Client: The target is C-type cytochrome biogenesis protein CcmI from Acidobacteriota.

Target sequence: MIAGLILAIAAFVYTFWPENSFASQRQKTRLDYLLERKEQLYENLRDLNFEYRAGKYPEEDYAAQRAVLESEAAQLLSEIDYLQQA

Starting minibinder: SPVIEQLRKMLSAISGIVEFLEEPDDPDDIEELKAILSLLEDIEELLIIMIEDEEIPPYPGWEEEMEELEELLEEVQKLIERVRKEIEELENQ

Modelled complex:
């Protein structure tokens, strides 16, 4: 009897949850994704620097890849900034 | 260096927000300041990664680029200290 009431309340809350709550949940999930991607991108930059010092890349290939990753990182930080202020 | 220009614009905007938040001694600003602190720390980490590899072979203009990055890093570190101090002051009210 109590378990049936709890399920009914949960279903009601899920069905009639305010639209702002749904939008807020989507923003938090997006922000978490961007933060995880940021950590991955920073690690990729560190790995690229390490591989370059190990002699795996000509200077031109390294510079081109570094510029791409740095640009992606700066854009990612701008998107995180936008979501945190919105 | 488009990346450096983008980071300068972000820091300029953040500095303006920090000045605005310092004036109204409002406890509700703490969460906004903490979000700003997290972003500044992420910018600092990127700048450290870009500078950390001192053994990167020189290319035309890299010395000026390193000077610009070091200036940005110093600016970011000053902003971080200001934000940490403000959060501490608001938490102590």
């Amino acid at each position: 009897m109590i378990a049936g009431l709890i399920l009914a309340i949960a279903a009601f809350v899920y069905t009639f949850w305010p639209e702002n709550s749904f939008a807020s949940q989507r923003q938090k999930t997006r922000l978490d994704y961007l933060l995880e991607r940021k950590e991955q991108l920073y690690e990729n930059l560190r790995d690229l620097n390490f591989e370059y010092r190990a002699g795996k890349y000509p200077e031109e290939d390294y510079a081109a890849q570094r510029a791409v990753l740095e640009s992606e990182a700066a854009q990612l930080l701008s998107e995180i900034d936008y979501l945190q202020q919105a | 260096s488009p990346v450096i220009e983008q980071l300068r614009k972000m820091l300029s905007a953040i500095s303006g927000i920090v000045e605005f938040l310092e004036e109204p001694d409002d406890p509700d600003d703490i969460e906004e300041l903490k979000a700003i602190l997290s972003l500044l720390e992420d910018i600092e980490e990127l700048l450290i990664i870009m500078i950390e590899d001192e053994e990167i072979p020189p290319y035309p203009g890299w010395e000026e680029e390193m000077e610009e990055l070091e200036e940005l890093l110093e600016e970011v570190q000053k902003l971080i200290e200001r934000v940490r101090k403000e959060i501490e002051e608001l938490e102590n009210q």

Consultant: Every structure and outcome here is a computed prediction, not a measurement.

Client: What does the binder change V3R do?

Consultant: It scores far below the start, which remains our reference, the best design so far. V3, in helix 1, rests against target E70 and S71. With arginine, the binder cannot be placed reliably; perhaps the side chain is too large.

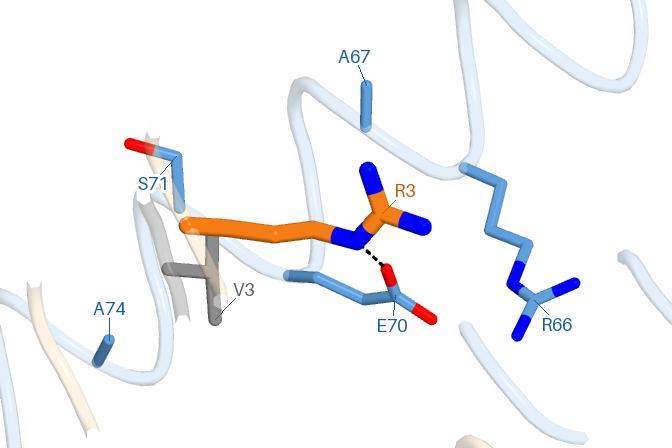
V3R near target E70 and S71, with the old side chain gray, the new one orange and target residues blue. These views use one predicted model apiece and draw its polar contacts as dashes; the text counts only contacts that most of the models share.

Client: And M10N, L39M and E65K together?

Consultant: A large predicted loss. In helix 1, M10 touches target L77, S78 and D81, whereas N10 reaches only S78. M39 keeps leucine's partners. K65, in helix 3, pairs with target E70 but approaches positive R66. Lost hydrophobic contact or repulsion could be responsible.

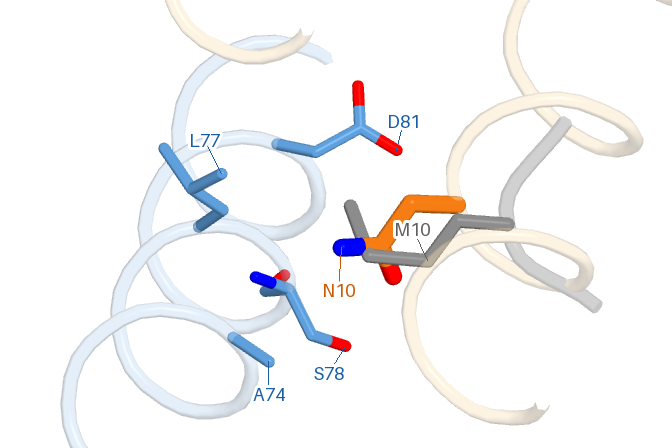
M10N near target L77, S78 and D81.

Client: What about E54R?

Consultant: The modelled interaction gets stronger, and this becomes the reference. E54, in helix 2, has no lasting partner, while R54 forms a salt bridge with target E70. That attraction apparently outweighs the like charge of target R66 nearby. Binder D53 also gains contact with R66.

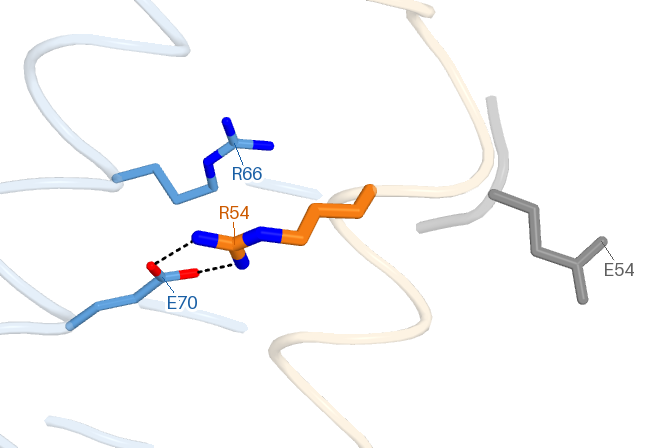
E54R in overlaid models, with target R66 and E70.

Client: How does the step with L46E, E52D and P58G fare?

Consultant: It is predicted to be very damaging, and no dependable arrangement emerges. L46, in helix 2, nestles against target Y42, A73 and L77, where a charge is plausibly costly. However, the other changes affect residues that reach target R53 and E59, so the cause isn't isolated.

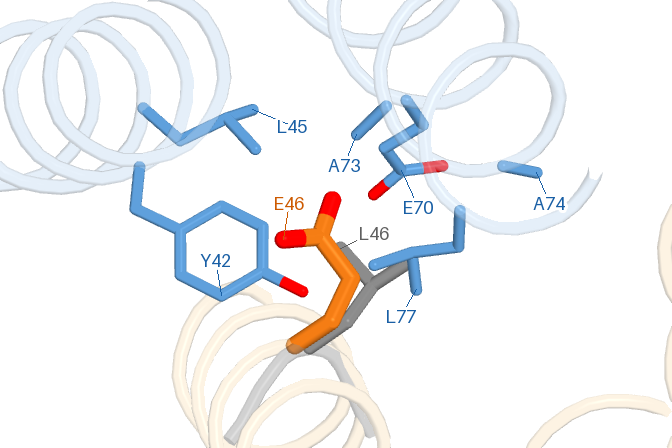
L46E laid onto the earlier pose, with target Y42, A73 and L77.

Client: And I14R?

Consultant: It scores level with the reference and isn't kept. I14, in helix 1, makes no consistent contact. R14 forms a salt bridge with target D81 and touches Q85, but binder L46 loses target L77. An added salt bridge need not bring a net gain.

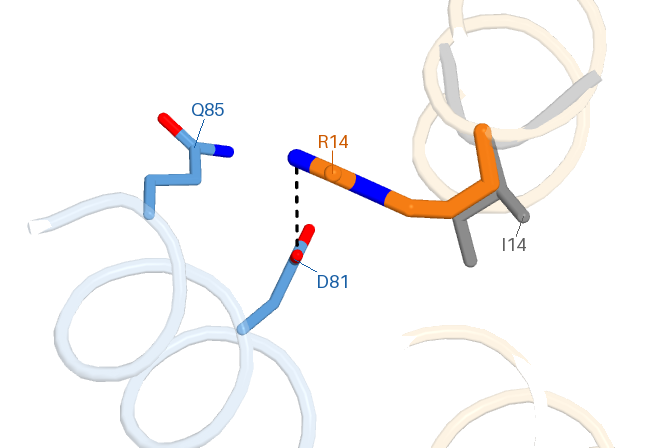
I14R near target D81 and Q85.

Client: What happens with M10I?

Consultant: It is predicted to be tolerated, leaving the reference unchanged. Isoleucine keeps methionine's contacts with target L77 and S78 and adds D81, suggesting that either hydrophobic side chain serves.

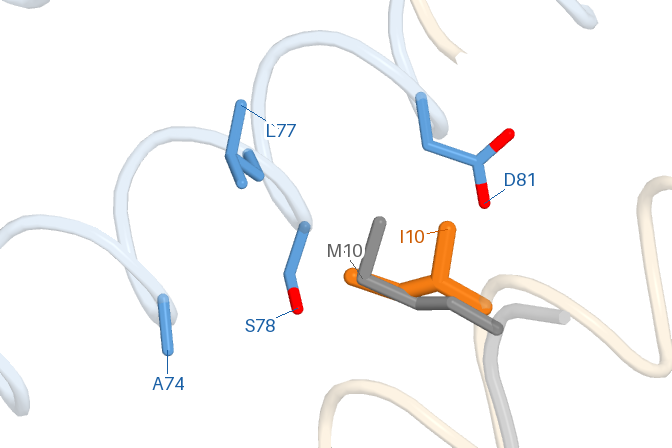
M10I beside target L77, S78 and D81.

Client: Suppose the changes are V3W, A35S and L46I?

Consultant: That is computed to be highly unfavorable, with the binder's placement uncertain. Tryptophan may crowd target S71, and isoleucine may fit target Y42, A73 and L77 less well than leucine. A35 only grazes target Q84, but the effects can't be separated.

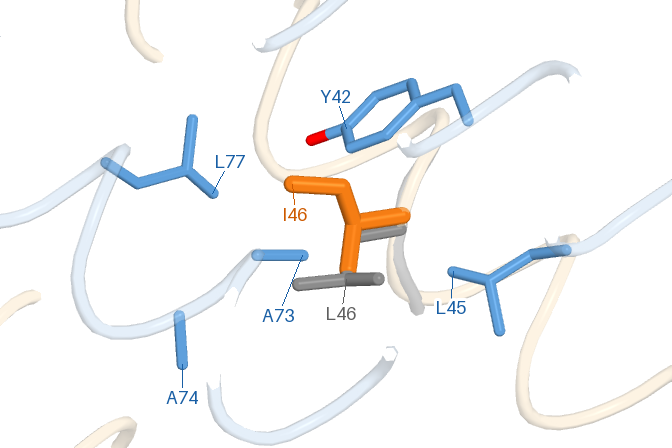
L46I laid onto the earlier pose, with target Y42, A73 and L77.

Client: And A35N?

Consultant: The modelled interaction stays about the same, so the reference stands. Either side chain at this helix 2 position just brushes target Q84.

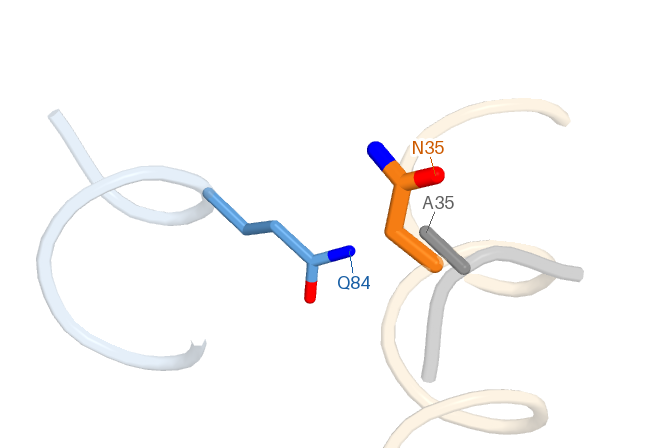
A35N beside target Q84.

Client: What about P57I, in the loop?

Consultant: No predicted gain or loss, and proline stays. Isoleucine retains target Y52 and E59 and adds Y62, while binder D53 loses a backbone hydrogen bond with target R66.

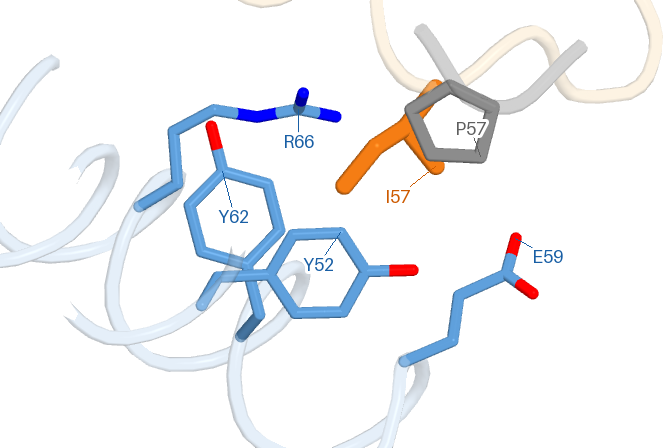
P57I near target Y52, E59 and Y62.

Client: How does D42L compare?

Consultant: It scores far below the reference. D42, in helix 2, has a salt bridge with target K38 and a backbone hydrogen bond with target Y42. The leucine variant yields no trustworthy complex, possibly because it offers that lysine no polar partner.

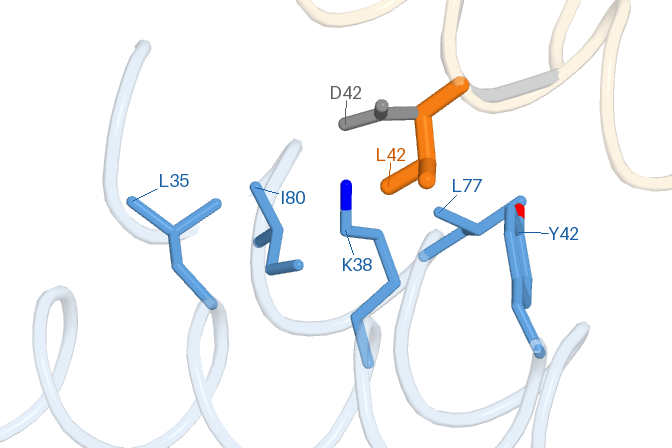
D42L laid onto the earlier pose, with target K38 and Y42.

Client: What of A35N, D53N and Y59D?

Consultant: They are predicted to be advantageous, and all three join E54R in the reference. D53 lies near negative target E70. Neutral N53 avoids that repulsion, hydrogen-bonds to the backbone of target L45 and touches N49. Binder N35 settles against target Q84, while loop residue D59 gives up tyrosine's faint contact with target R66. D53N is an appealing explanation, since A35N alone changes little, but Y59D may contribute.

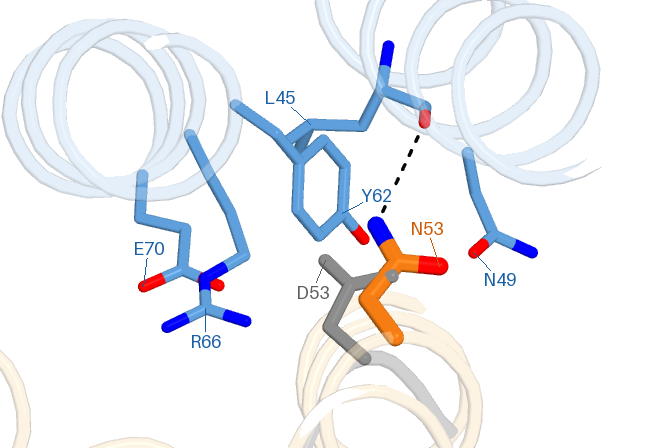
D53N among target L45, N49, R66 and E70.

Client: And M10I, D42H and N53D on that design?

Consultant: The modelled interaction gets much weaker. D53 loses the bond to target L45 and again brings negative charge near E70. H42 replaces the salt bridge to target K38 with a hydrogen bond, and I10 adds target D81. The reversal at 53 may matter, as may the combination.

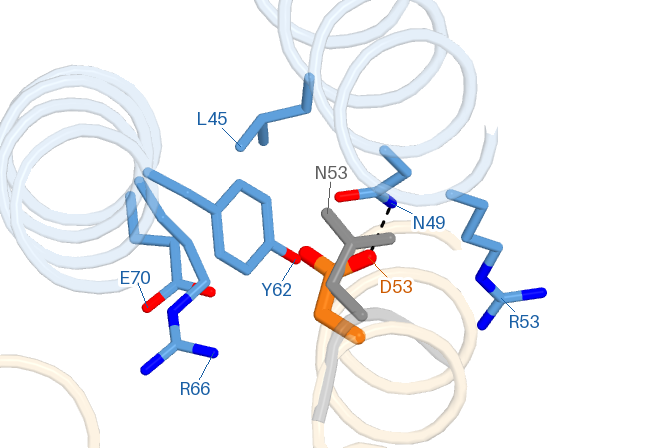
N53D among target L45, N49, R66 and E70.

Client: What do Q6E, I14R and P57I give?

Consultant: A predicted loss. Q6, in helix 1, hydrogen-bonds to target Q75, S78 and the backbone of A74. E6, lacking the amide's donor hydrogens, keeps only S78. R14 again pairs with target D81, and I57 loses target Y52. Those two changes are individually neutral on the previous reference, which casts suspicion on Q6E without proving it.

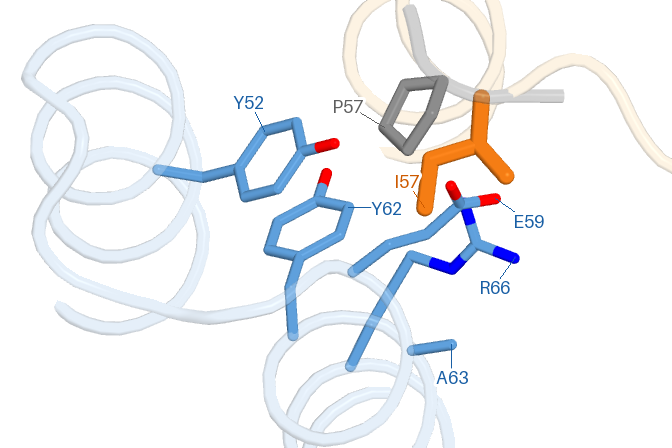
P57I beside target Y52, E59 and Y62.

Client: How about E45I, R54V and I56A?

Consultant: This step is computed to be strongly unfavorable. Helix 2 gives up the salt bridges from E45 to target R46 and from R54 to target E70. In the loop, A56 sits more firmly against target Y52 and Y62, apparently without making up for them.

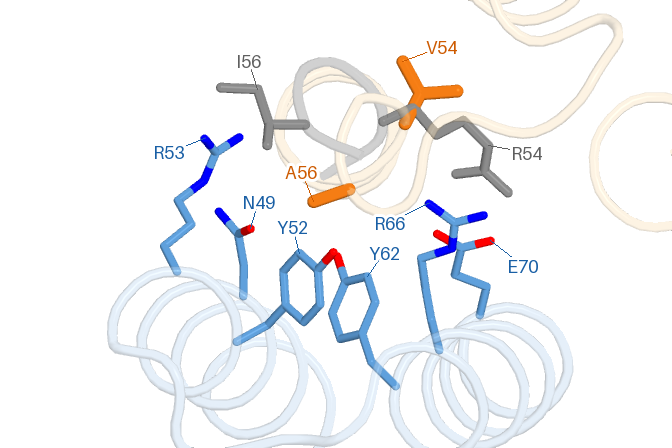
I56A and R54V with target Y52, Y62, R66 and E70.

Client: And M10I alone on the current reference?

Consultant: It scores about the same and isn't adopted. I10 again adds target D81. Binder L46 regains target L77, while Q6 loses its hydrogen bond to target A74. By itself, this change doesn't explain the loss seen alongside D42H and N53D.

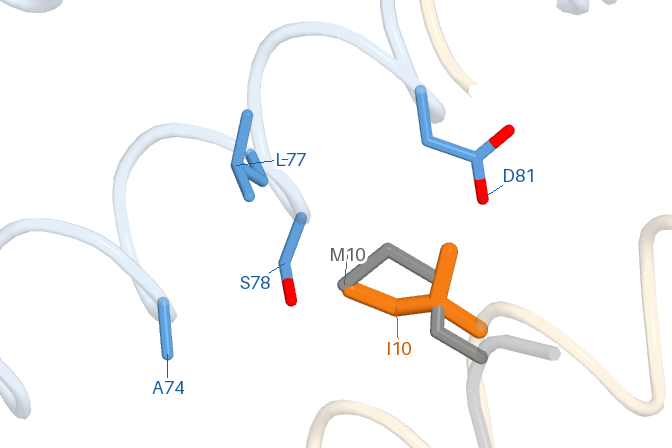
M10I with target A74, L77, S78 and D81.

Client: What follows from V3A, N53D and R54V?

Consultant: The design scores below the reference. A3 loses target S71, D53 has no stable partner, and V54 cannot form a salt bridge with target E70. Binder Q6 also loses hydrogen bonds, so several causes are possible.

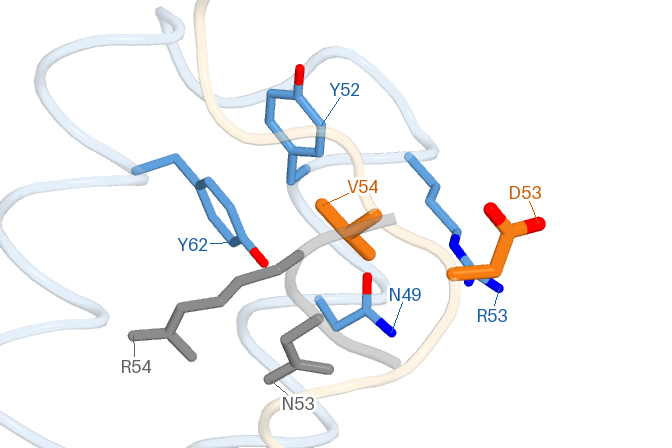
N53D and R54V in overlaid models, with target N49, Y52, R53 and Y62.

Client: And D42H by itself?

Consultant: It is predicted to be tolerated, with no gain, so D42 stays. Histidine loses the salt bridge but still touches target K38, keeps the backbone bond with Y42 and adds target L35 and L77. Binder E45 now pairs with K38, perhaps compensating. Negative charge at binder position 42 thus seems dispensable, and N53D becomes the likelier culprit in the step they share, though combined effects remain possible.

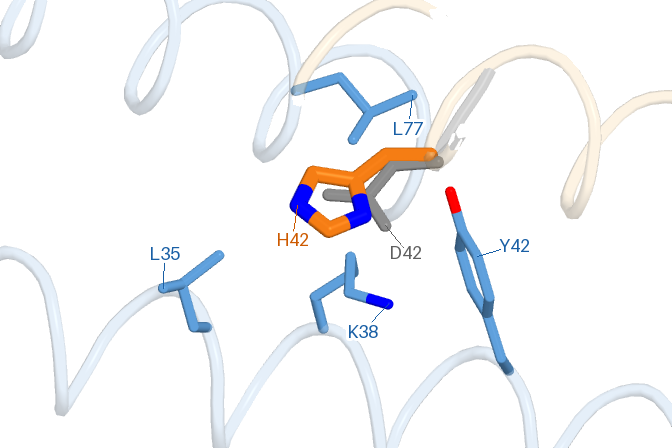
D42H among target L35, K38, Y42 and L77.

Client: Which design is best overall?

Consultant: The one carrying A35N, D53N, E54R and Y59D. It scores far above the start, and its interface is predicted with confidence.

Its sequence: SPVIEQLRKMLSAISGIVEFLEEPDDPDDIEELKNILSLLEDIEELLIIMIENREIPPDPGWEEEMEELEELLEEVQKLIERVRKEIEELENQ

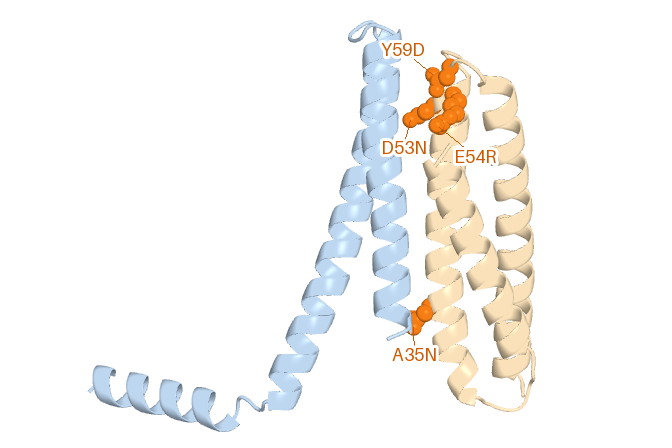
The final complex, with the target pale blue, the binder pale orange and side chains that differ from the start as orange spheres.

Client: So what does this target want from a binder?

Consultant: The predictions favor a hydrophobic strip with matched polar residues around it. Binder M10 and L39 cover target L77, while L46 and I49 meet target Y42; isoleucine also serves at 10. Small V3 fits beside target E70 and S71.

Among the polar positions, they favor arginine at 54 for target E70, the only gain traced to a single change. With less certainty, they favor neutral amides at 53 and 6, which bond to the target's backbone, and glutamate at 45 for target R46. Binder position 42 accepts aspartate or histidine beside target K38.

They argue against arginine at 3 and leucine at 42. On evidence from combined changes only, they also discourage replacing L46, placing acids at 6 or 53, and putting asparagine at 10. Extra contacts from binder positions 14 and 57 bring no predicted benefit on their own.